A phenylalanine in a loop of the target lies where the nanobody's CDR1 and CDR3 meet, with a helical surface to one side and an exposed strand edge to the other. The target is a DUF2922 domain-containing protein from Lacticaseibacillus, possibly just one domain of it. Nothing here has been assayed: the structures and all effects on binding are a model's predictions.

Target: MNDSVQLRLIFATSDGARRTLSLSNISAKPSAETAEALMTTIANTNMFVSKGVVLYARPLEAWYVATTVEQIYQA

Starting nanobody: QVQLVESGGGVVQAGGSLRLSCAASGSLSGDRVMAWYRQAPGNVRRLVAAIGNRGGRTNYEDSVRGRFTISRDNAENTVSLQMNSLKPEDTAIYYCNVIVVDIEIDPFSVSWGQGTQVTVSS

In silico complex, binder last:
Amino acid sequence: MNDSVQLRLIFATSDGARRTLSLSNISAKPSAETAEALMTTIANTNMFVSKGVVLYARPLEAWYVATTVEQIYQA
Amino acid sequence: QVQLVESGGGVVQAGGSLRLSCAASGSLSGDRVMAWYRQAPGNVRRLVAAIGNRGGRTNYEDSVRGRFTISRDNAENTVSLQMNSLKPEDTAIYYCNVIVVDIEIDPFSVSWGQGTQVTVSS
């Protein structure tokens, strides 16, 4: 299994919780400006609602999350 | 995986109109936001307009509000941008964008078209 990079977009919900959208296995890292624009696009439509709560209501943070995998044994 | 095919760009005089179209195909199940972005020379790619496939509201960047109209065709998975009263500052490469979200487990995907040039001459 190879190393991987994930893009995590973190939003405030309309009721004040934190909610994360994740995009796995990205090959190119989007700029901070692009990540902000994607989050704004998601937030401004207000279409993602569950039980009266807008899940991705306000952009908070964006992260690249890198995972490294090392095999330490093989039979 | 979503494939996006853009059409409708070109050269037009100031005050004129163009209609951009973007056909989406592939793994489109679920909730999604379709959008147009643009990138002028020397600038970052910026959101122009967005529309969801189910409920919600359309969104427009302030400088295009009242001149541009985003619309979608549910049956054809097509998003269009009607651009009226075009100005030289609207000159840019226009990109189609789709964001697919599964709210139950919070993965998302992002797809971009190759871009279509719009040039507005004075």

Numbering is sequential along each chain, with no antibody scheme applied. Every replacement is in the binder, and each mutant is compared with the template, the best design up to that point.

The first mutant combines G52→R in CDR2 with V110→F in CDR3. G52 only grazes the target's T45 and M47, while V110 rests on L38 in a target helix. Judged against the template, the pair confers greatly diminished predicted binding. The model finds no reliable pose, so there are no new contacts to read. Both replacements add bulk, but their effects cannot be separated.

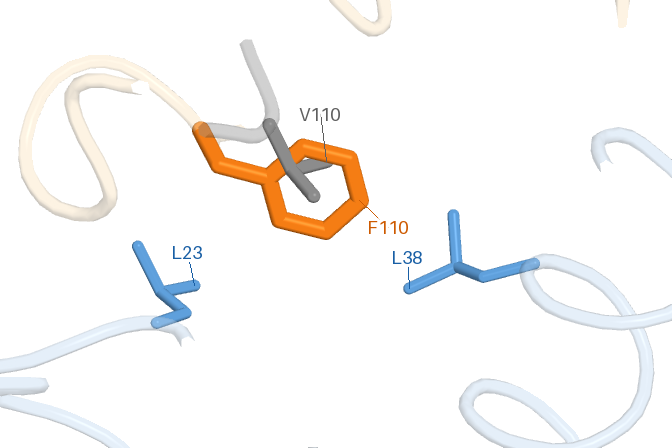
V110→F overlaid on the template's pose near target L23 and L38, with the old side chain gray, the new one orange and target residues blue. Each close-up shows one of several predicted models, with close polar atoms joined by dashes; only those that persist from model to model count as bonds in the text.

The next mutant pairs V110→F with D31→I in CDR1, where the aspartate lies against the target's M47 and F48. If we introduce both, we see much looser modelled binding. Again the complex cannot be placed with confidence. Isoleucine might seem suited to such nonpolar neighbors, but this pairing gives the idea no support.

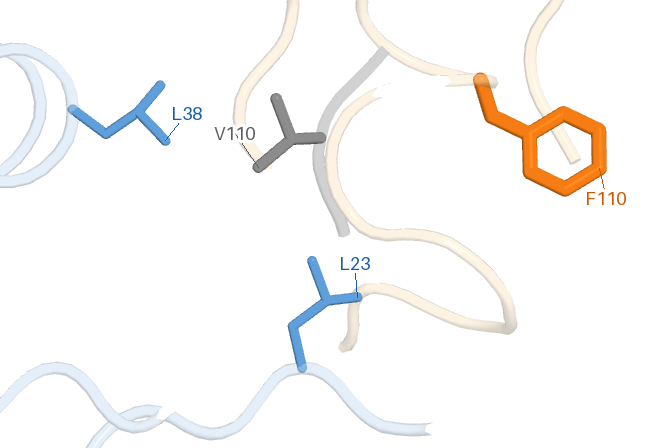
V110→F overlaid on the template's pose, beside target L23 and L38.

G52→R now comes with R57→A, both in CDR2. G52 has little contact, whereas R57 hydrogen-bonds to the backbone of target N44 and meets T45 through both packing and a backbone hydrogen bond. This variant's engagement with the target likely fades, and its pose is uncertain. Alanine can keep backbone bonds but lacks arginine's reach, so lost packing may add to any crowding at 52.

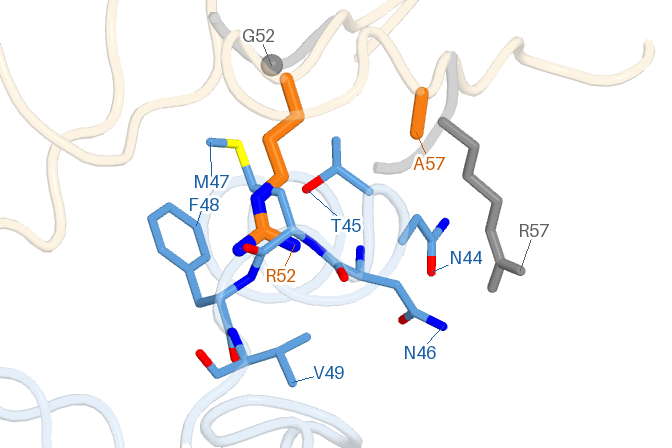
G52→R and R57→A overlaid on the template's pose, along target residues N44 to V49.

V33→A in CDR1 is tried with R57→Q. V33 nestles among target T41, T45, M47 and F48, and R57 holds the neighboring N44 and T45. Together these replacements strongly disfavor binding in the prediction. No dependable pose emerges. Both side chains get shorter, which plausibly leaves the junction of the target's helix and loop poorly covered.

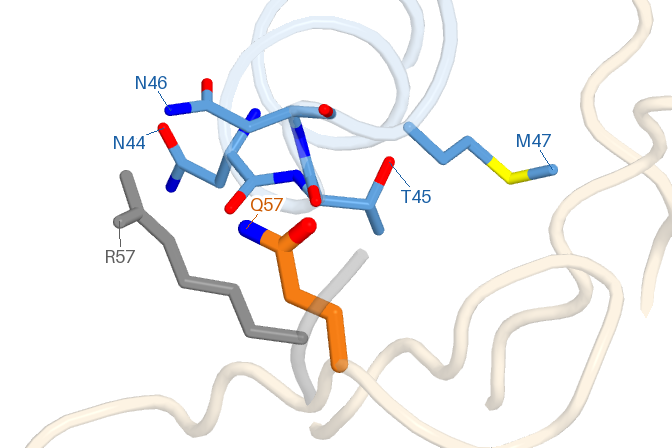
R57→Q overlaid on the template's pose, near target N44, T45, N46 and M47.

V33→F changes the same enclosed valine, alongside D106→G in CDR3. D106 lies along target R19, T20 and L21, forms a salt bridge with R19, hydrogen-bonds to Y56 and pairs its backbone with S22. With both applied, binding is presumably much reduced. The model settles on no clear arrangement. A ring may be too large at 33, and glycine may make the paired stretch of CDR3 too flexible.

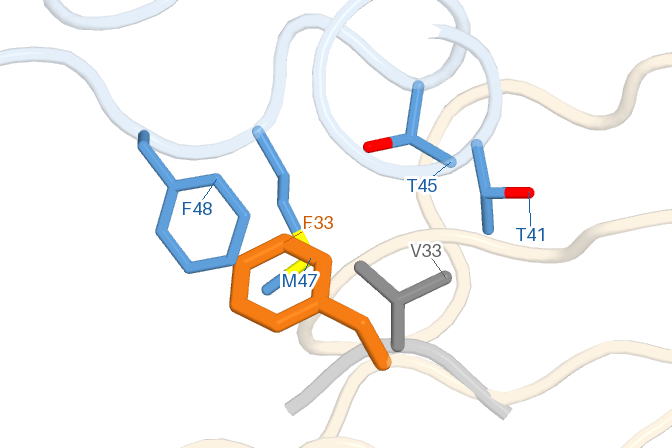
V33→F overlaid on the template's pose, among target T41, T45, M47 and F48.

R57→Q returns with D106→N, altering the residue on target N44 and T45 and the salt-bridge partner of target R19. Judged against the template, the pair confers diminished predicted binding. Each replacement stays polar and gives up a charge, but without a trustworthy pose neither lost charge can be named as the cause.

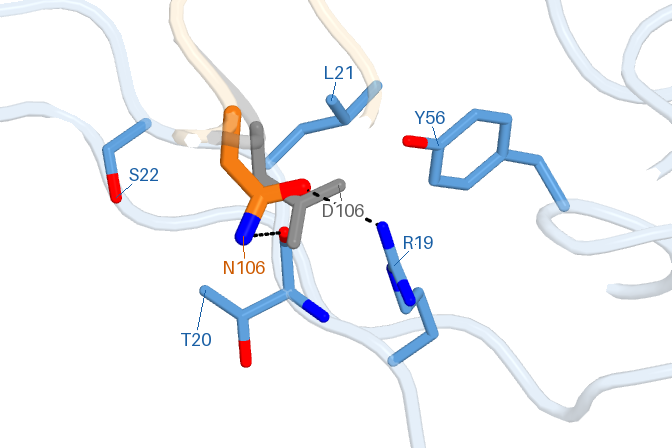
D106→N with target R19, T20, L21, S22 and Y56.

A35→Y in CDR1 accompanies I103→P in CDR3. A35 just brushes target T41, while I103 covers target F48, L55 and Y56 and makes a backbone hydrogen bond to R19. If we introduce these, the model gives far looser binding and no convincing pose. Tyrosine may not fit where alanine sits, and proline restricts the backbone and removes its amide hydrogen, so either could be disruptive.

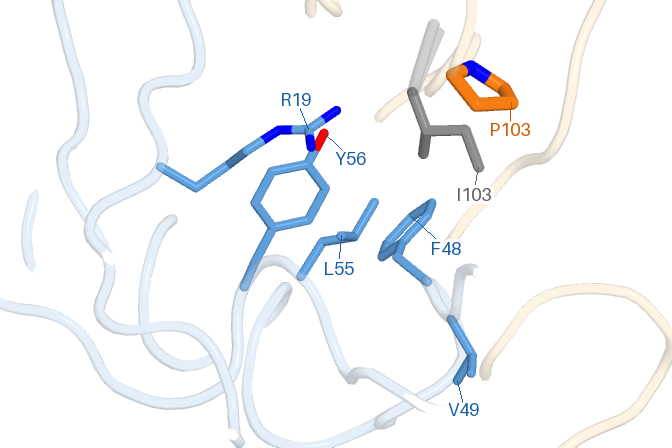
I103→P overlaid on the template's pose, near target R19, F48, L55 and Y56.

R54→I and N59→I both fall in CDR2. R54 hardly reaches target M47, and N59 sits against target N44 and hydrogen-bonds to it. The variant's engagement likely weakens. I54 finds no stable contact, and I59 lies on target N44 and T45 without the hydrogen bond. The binder's P107 gains packing on target Q6, S22 and S24, but its V33 and framework L47 lose T41. The target's amide may prefer a polar partner.

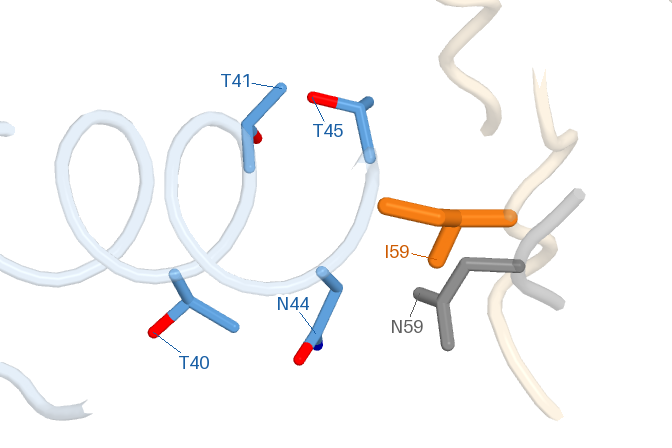
N59→I with target T40, T41, N44 and T45.

P107→R joins V110→F in CDR3. The proline only skims target L21 and S22, and the valine touches target L38. These replacements strongly favor predicted binding, and the mutant becomes the template. R107 lies on target S22 and hydrogen-bonds to S24, while F110 spreads across target L23, T34 and L38. The new polar bond and broader nonpolar cover apparently outweigh the loss of hydrogen bonds from the binder's R57 and N59 and of packing by its L47. F110 can evidently be accommodated, which casts suspicion on its earlier partners, G52→R and D31→I.

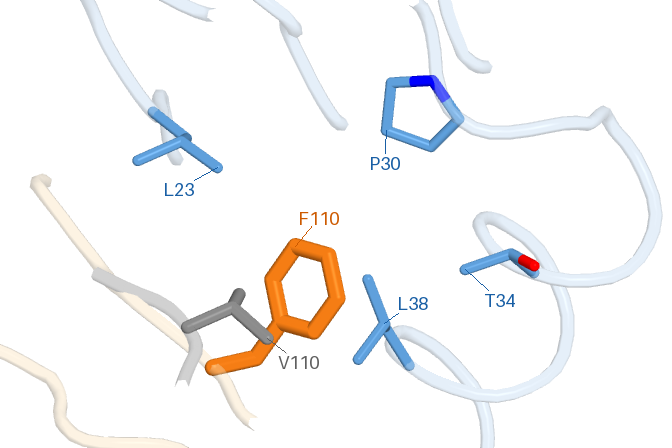
V110→F with target L23, P30, T34 and L38.

On this template come D106→K and F110→I. D106 still has its salt bridge to target R19 and hydrogen bond to Y56, and F110 spans target L23, T34 and L38. With both applied, binding is presumably enhanced, and this mutant takes over as the template. K106 keeps the backbone bond to target S22 but brings a positive charge near R19, and I110 retains L23 and L38. These local contacts do not explain the gain. It may come from a better fit elsewhere, since the binder's L47, R57 and N59 recover contacts with target T41, T45 and N44, although packing on Y56 is lost. The salt bridge appears dispensable here.

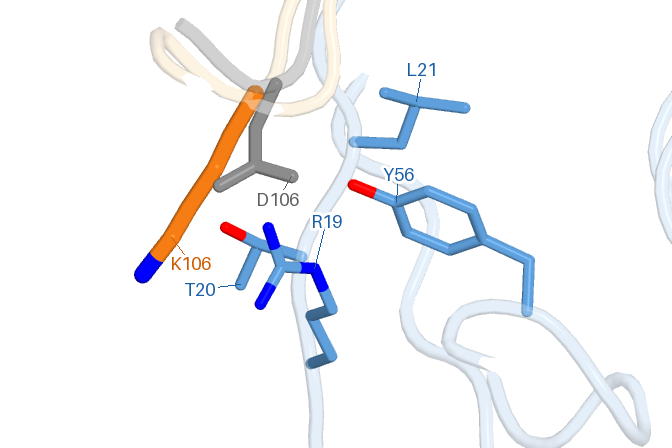
D106→K with target R19, T20, L21 and Y56.

G55→E in CDR2 is combined with R107→S. The glycine is at the fringe of target M47, and the arginine hydrogen-bonds to target S24. Judged against the template, the pair confers sharply diminished predicted binding. E55 makes no lasting contact, and S107 scarcely reaches target L21 and S22. The binder shifts, and its framework Y37 loses a hydrogen bond to the backbone of target A37. Serine is probably too short to reach S24, though losing the glycine could also strain CDR2.

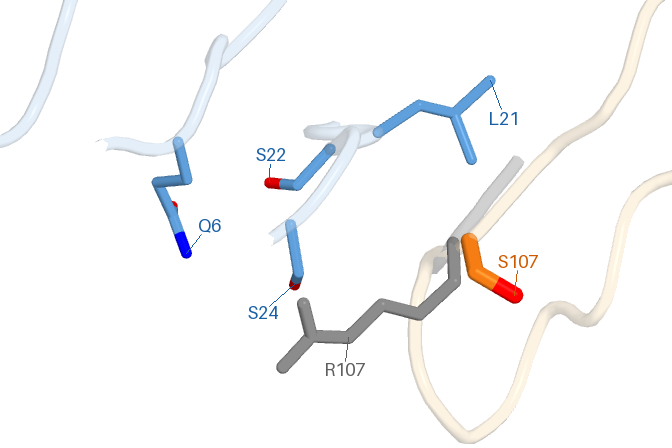
R107→S with target Q6, L21, S22 and S24.

R54→L is paired with I103→T. R54 is marginal to target M47, whereas I103 rests on target F48 and L55 and bonds through its backbone to R19. If we introduce the pair, we see much looser computed binding. L54 has no consistent partner, and T103 keeps only target L55. Threonine is branched like isoleucine but smaller and more polar, so it probably covers this hydrophobic patch less well.

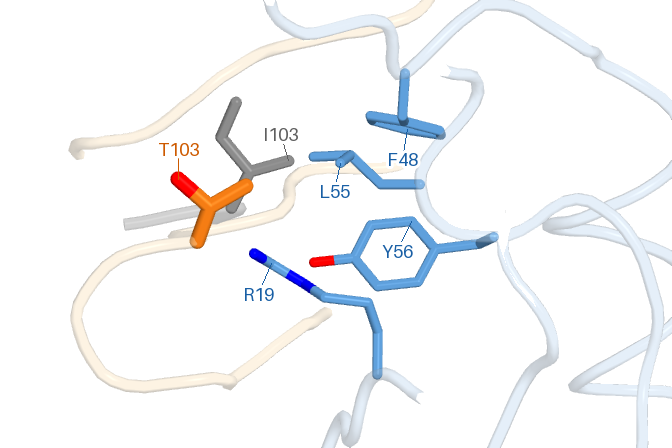
I103→T with target R19, F48, L55 and Y56.

R32→T in CDR1 comes with F108→Y in CDR3. R32 makes only glancing contact with target M47. F108 sits among target L9, L21, S22 and L23, its backbone paired with S22. This variant's engagement likely falls steeply, and no reliable pose is found. A hydroxyl among leucines could be costly to bury, although R32 may also matter for the shape of CDR1.

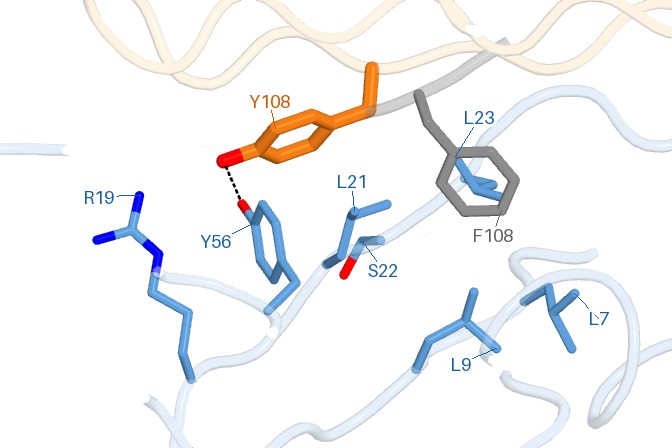
F108→Y with target L7, L9, R19, L21, S22, L23 and Y56.

I99→L and F108→M keep two CDR3 positions nonpolar. I99 lies on target T41 and I42, and F108 in the target's leucine cluster. In the model, these replacements disfavor binding. L99 trades target T41 for L38, while M108 keeps the leucines and the backbone bond but loses packing on S22. The binder's V33 also leaves target T41, and its Y37 leaves A37. Shape therefore seems to matter as well as hydrophobicity.

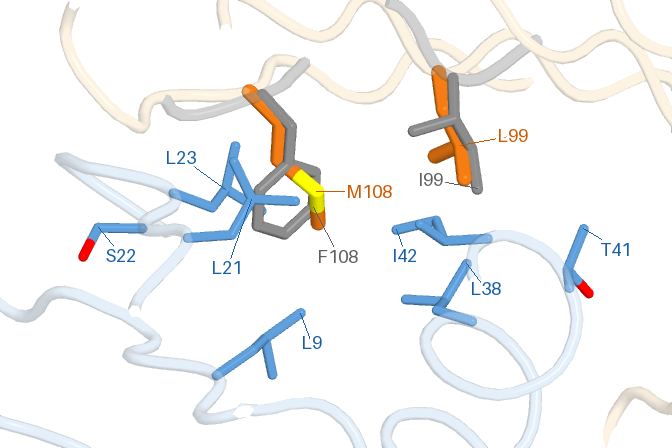
F108→M and I99→L with target L9, L21, S22, L23, L38, T41 and I42.

R32→N and G52→R alter two residues that only brush the target's loop around M47. With both applied, binding is presumably greatly reduced. N32 has no steady partner, and R52 hydrogen-bonds to the backbone of target M47. The binder moves, however, and its Y37 switches from the backbone of target A37 to that of T41. Arginine may fit at 52 only by displacing the binder, which would agree with both earlier mutants carrying it.

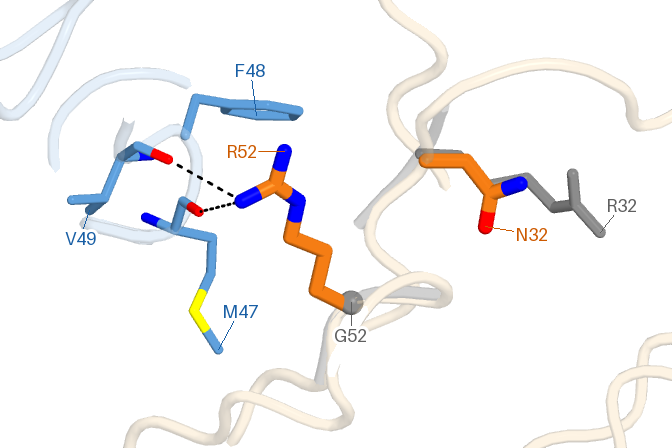
G52→R and R32→N near target M47, F48 and V49, with the old binder overlaid on the new pose.

D31→V is tried with I110→V, which restores the starting residue. D31 touches target M47 and F48, and I110 bridges target L23 and L38. Judged against the template, the pair confers far weaker predicted binding. V31 keeps only F48, and V110 exchanges L23 for I42. The pose shifts, again pulling the binder's Y37 off target A37. Valine may be too short to link the target's strand and helix, though the change at 31 could contribute as much.

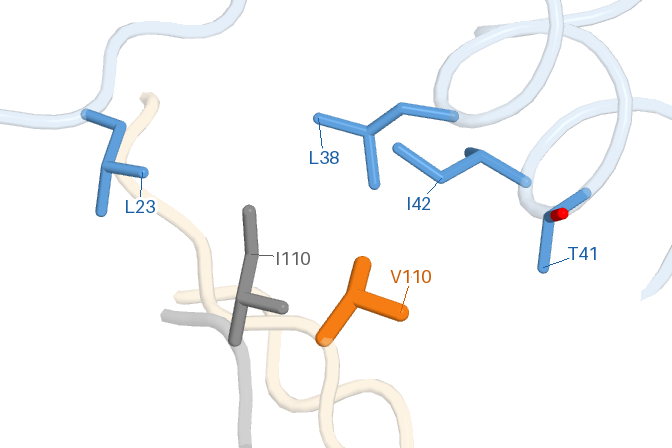
I110→V with target L23, L38, T41 and I42.

D31→N and I99→R replace the aspartate on target M47 and F48 and the isoleucine on target T41 and I42. If we introduce them, we see far looser modelled binding, with no credible pose. Asparagine nearly preserves aspartate's shape, so a long, charged arginine forced against the helix is the more obvious suspect, but the two are not tested apart.

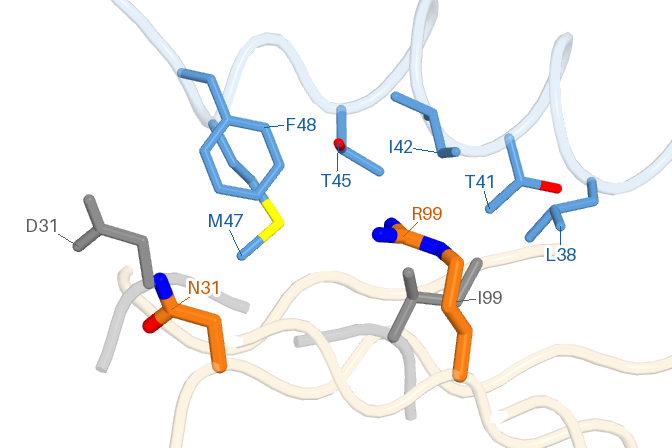
I99→R and D31→N with target L38, T41, I42, T45, M47 and F48.

D31→S accompanies I110→L, again changing the contacts with target M47 and F48 and with target L23 and L38. This variant's engagement likely fades. S31 touches only F48, while L110 keeps both leucines. The binder's V33 slips from target T41 to T45, and its L47 loses T40. With the contacts at 110 preserved, the smaller side chain at 31 may be responsible, though leucine's different branching could also nudge the fit.

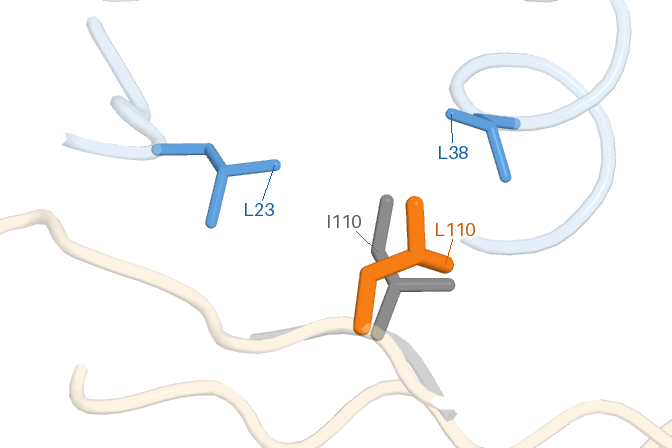
I110→L with target L23 and L38.

The best design overall carries D106→K, P107→R and V110→I. It is predicted to bind far better than the starting nanobody, and its interface is modelled with confidence.

Final nanobody: QVQLVESGGGVVQAGGSLRLSCAASGSLSGDRVMAWYRQAPGNVRRLVAAIGNRGGRTNYEDSVRGRFTISRDNAENTVSLQMNSLKPEDTAIYYCNVIVVDIEIKRFSISWGQGTQVTVSS

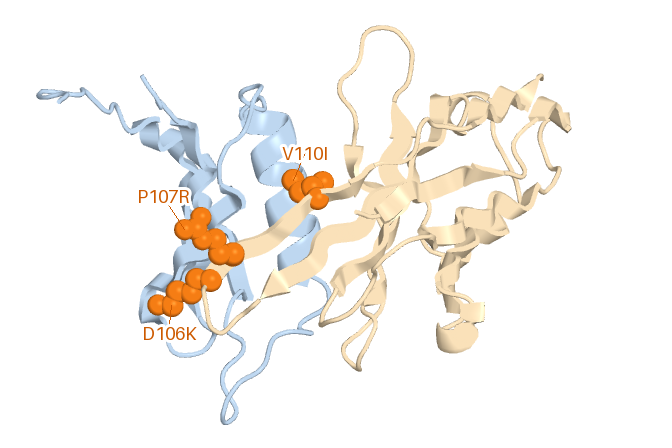
The final complex, with the target pale blue, the binder pale orange and the side chains that differ from the start as orange spheres.

The predictions favor a CDR3 that pairs with the target's strand at S22 through the backbones of binder positions 106 and 108, and covers the nonpolar surface beside it. That means phenylalanine at 108 among the target's leucines, a hydrophobic residue at 110 that reaches both L23 and L38, and arginine at 107 to bond with S24. Branched nonpolar residues suit 99, on target T41 and I42, and 101 and 103, around target F48. Lysine at 106 is compatible with the best fit, but nothing shows that its charge helps.

Elsewhere the model favors the starting residues: D31 and a compact V33 against the target's loop, R57 and N59 on target T45 and N44, and framework Y37 and L47 on the helix. It argues against arginine at 52, polar side chains at 99, 103 or 108, and changes that slide the binder's Y37 off target A37. Because every mutant carries two replacements, each of these preferences remains an inference.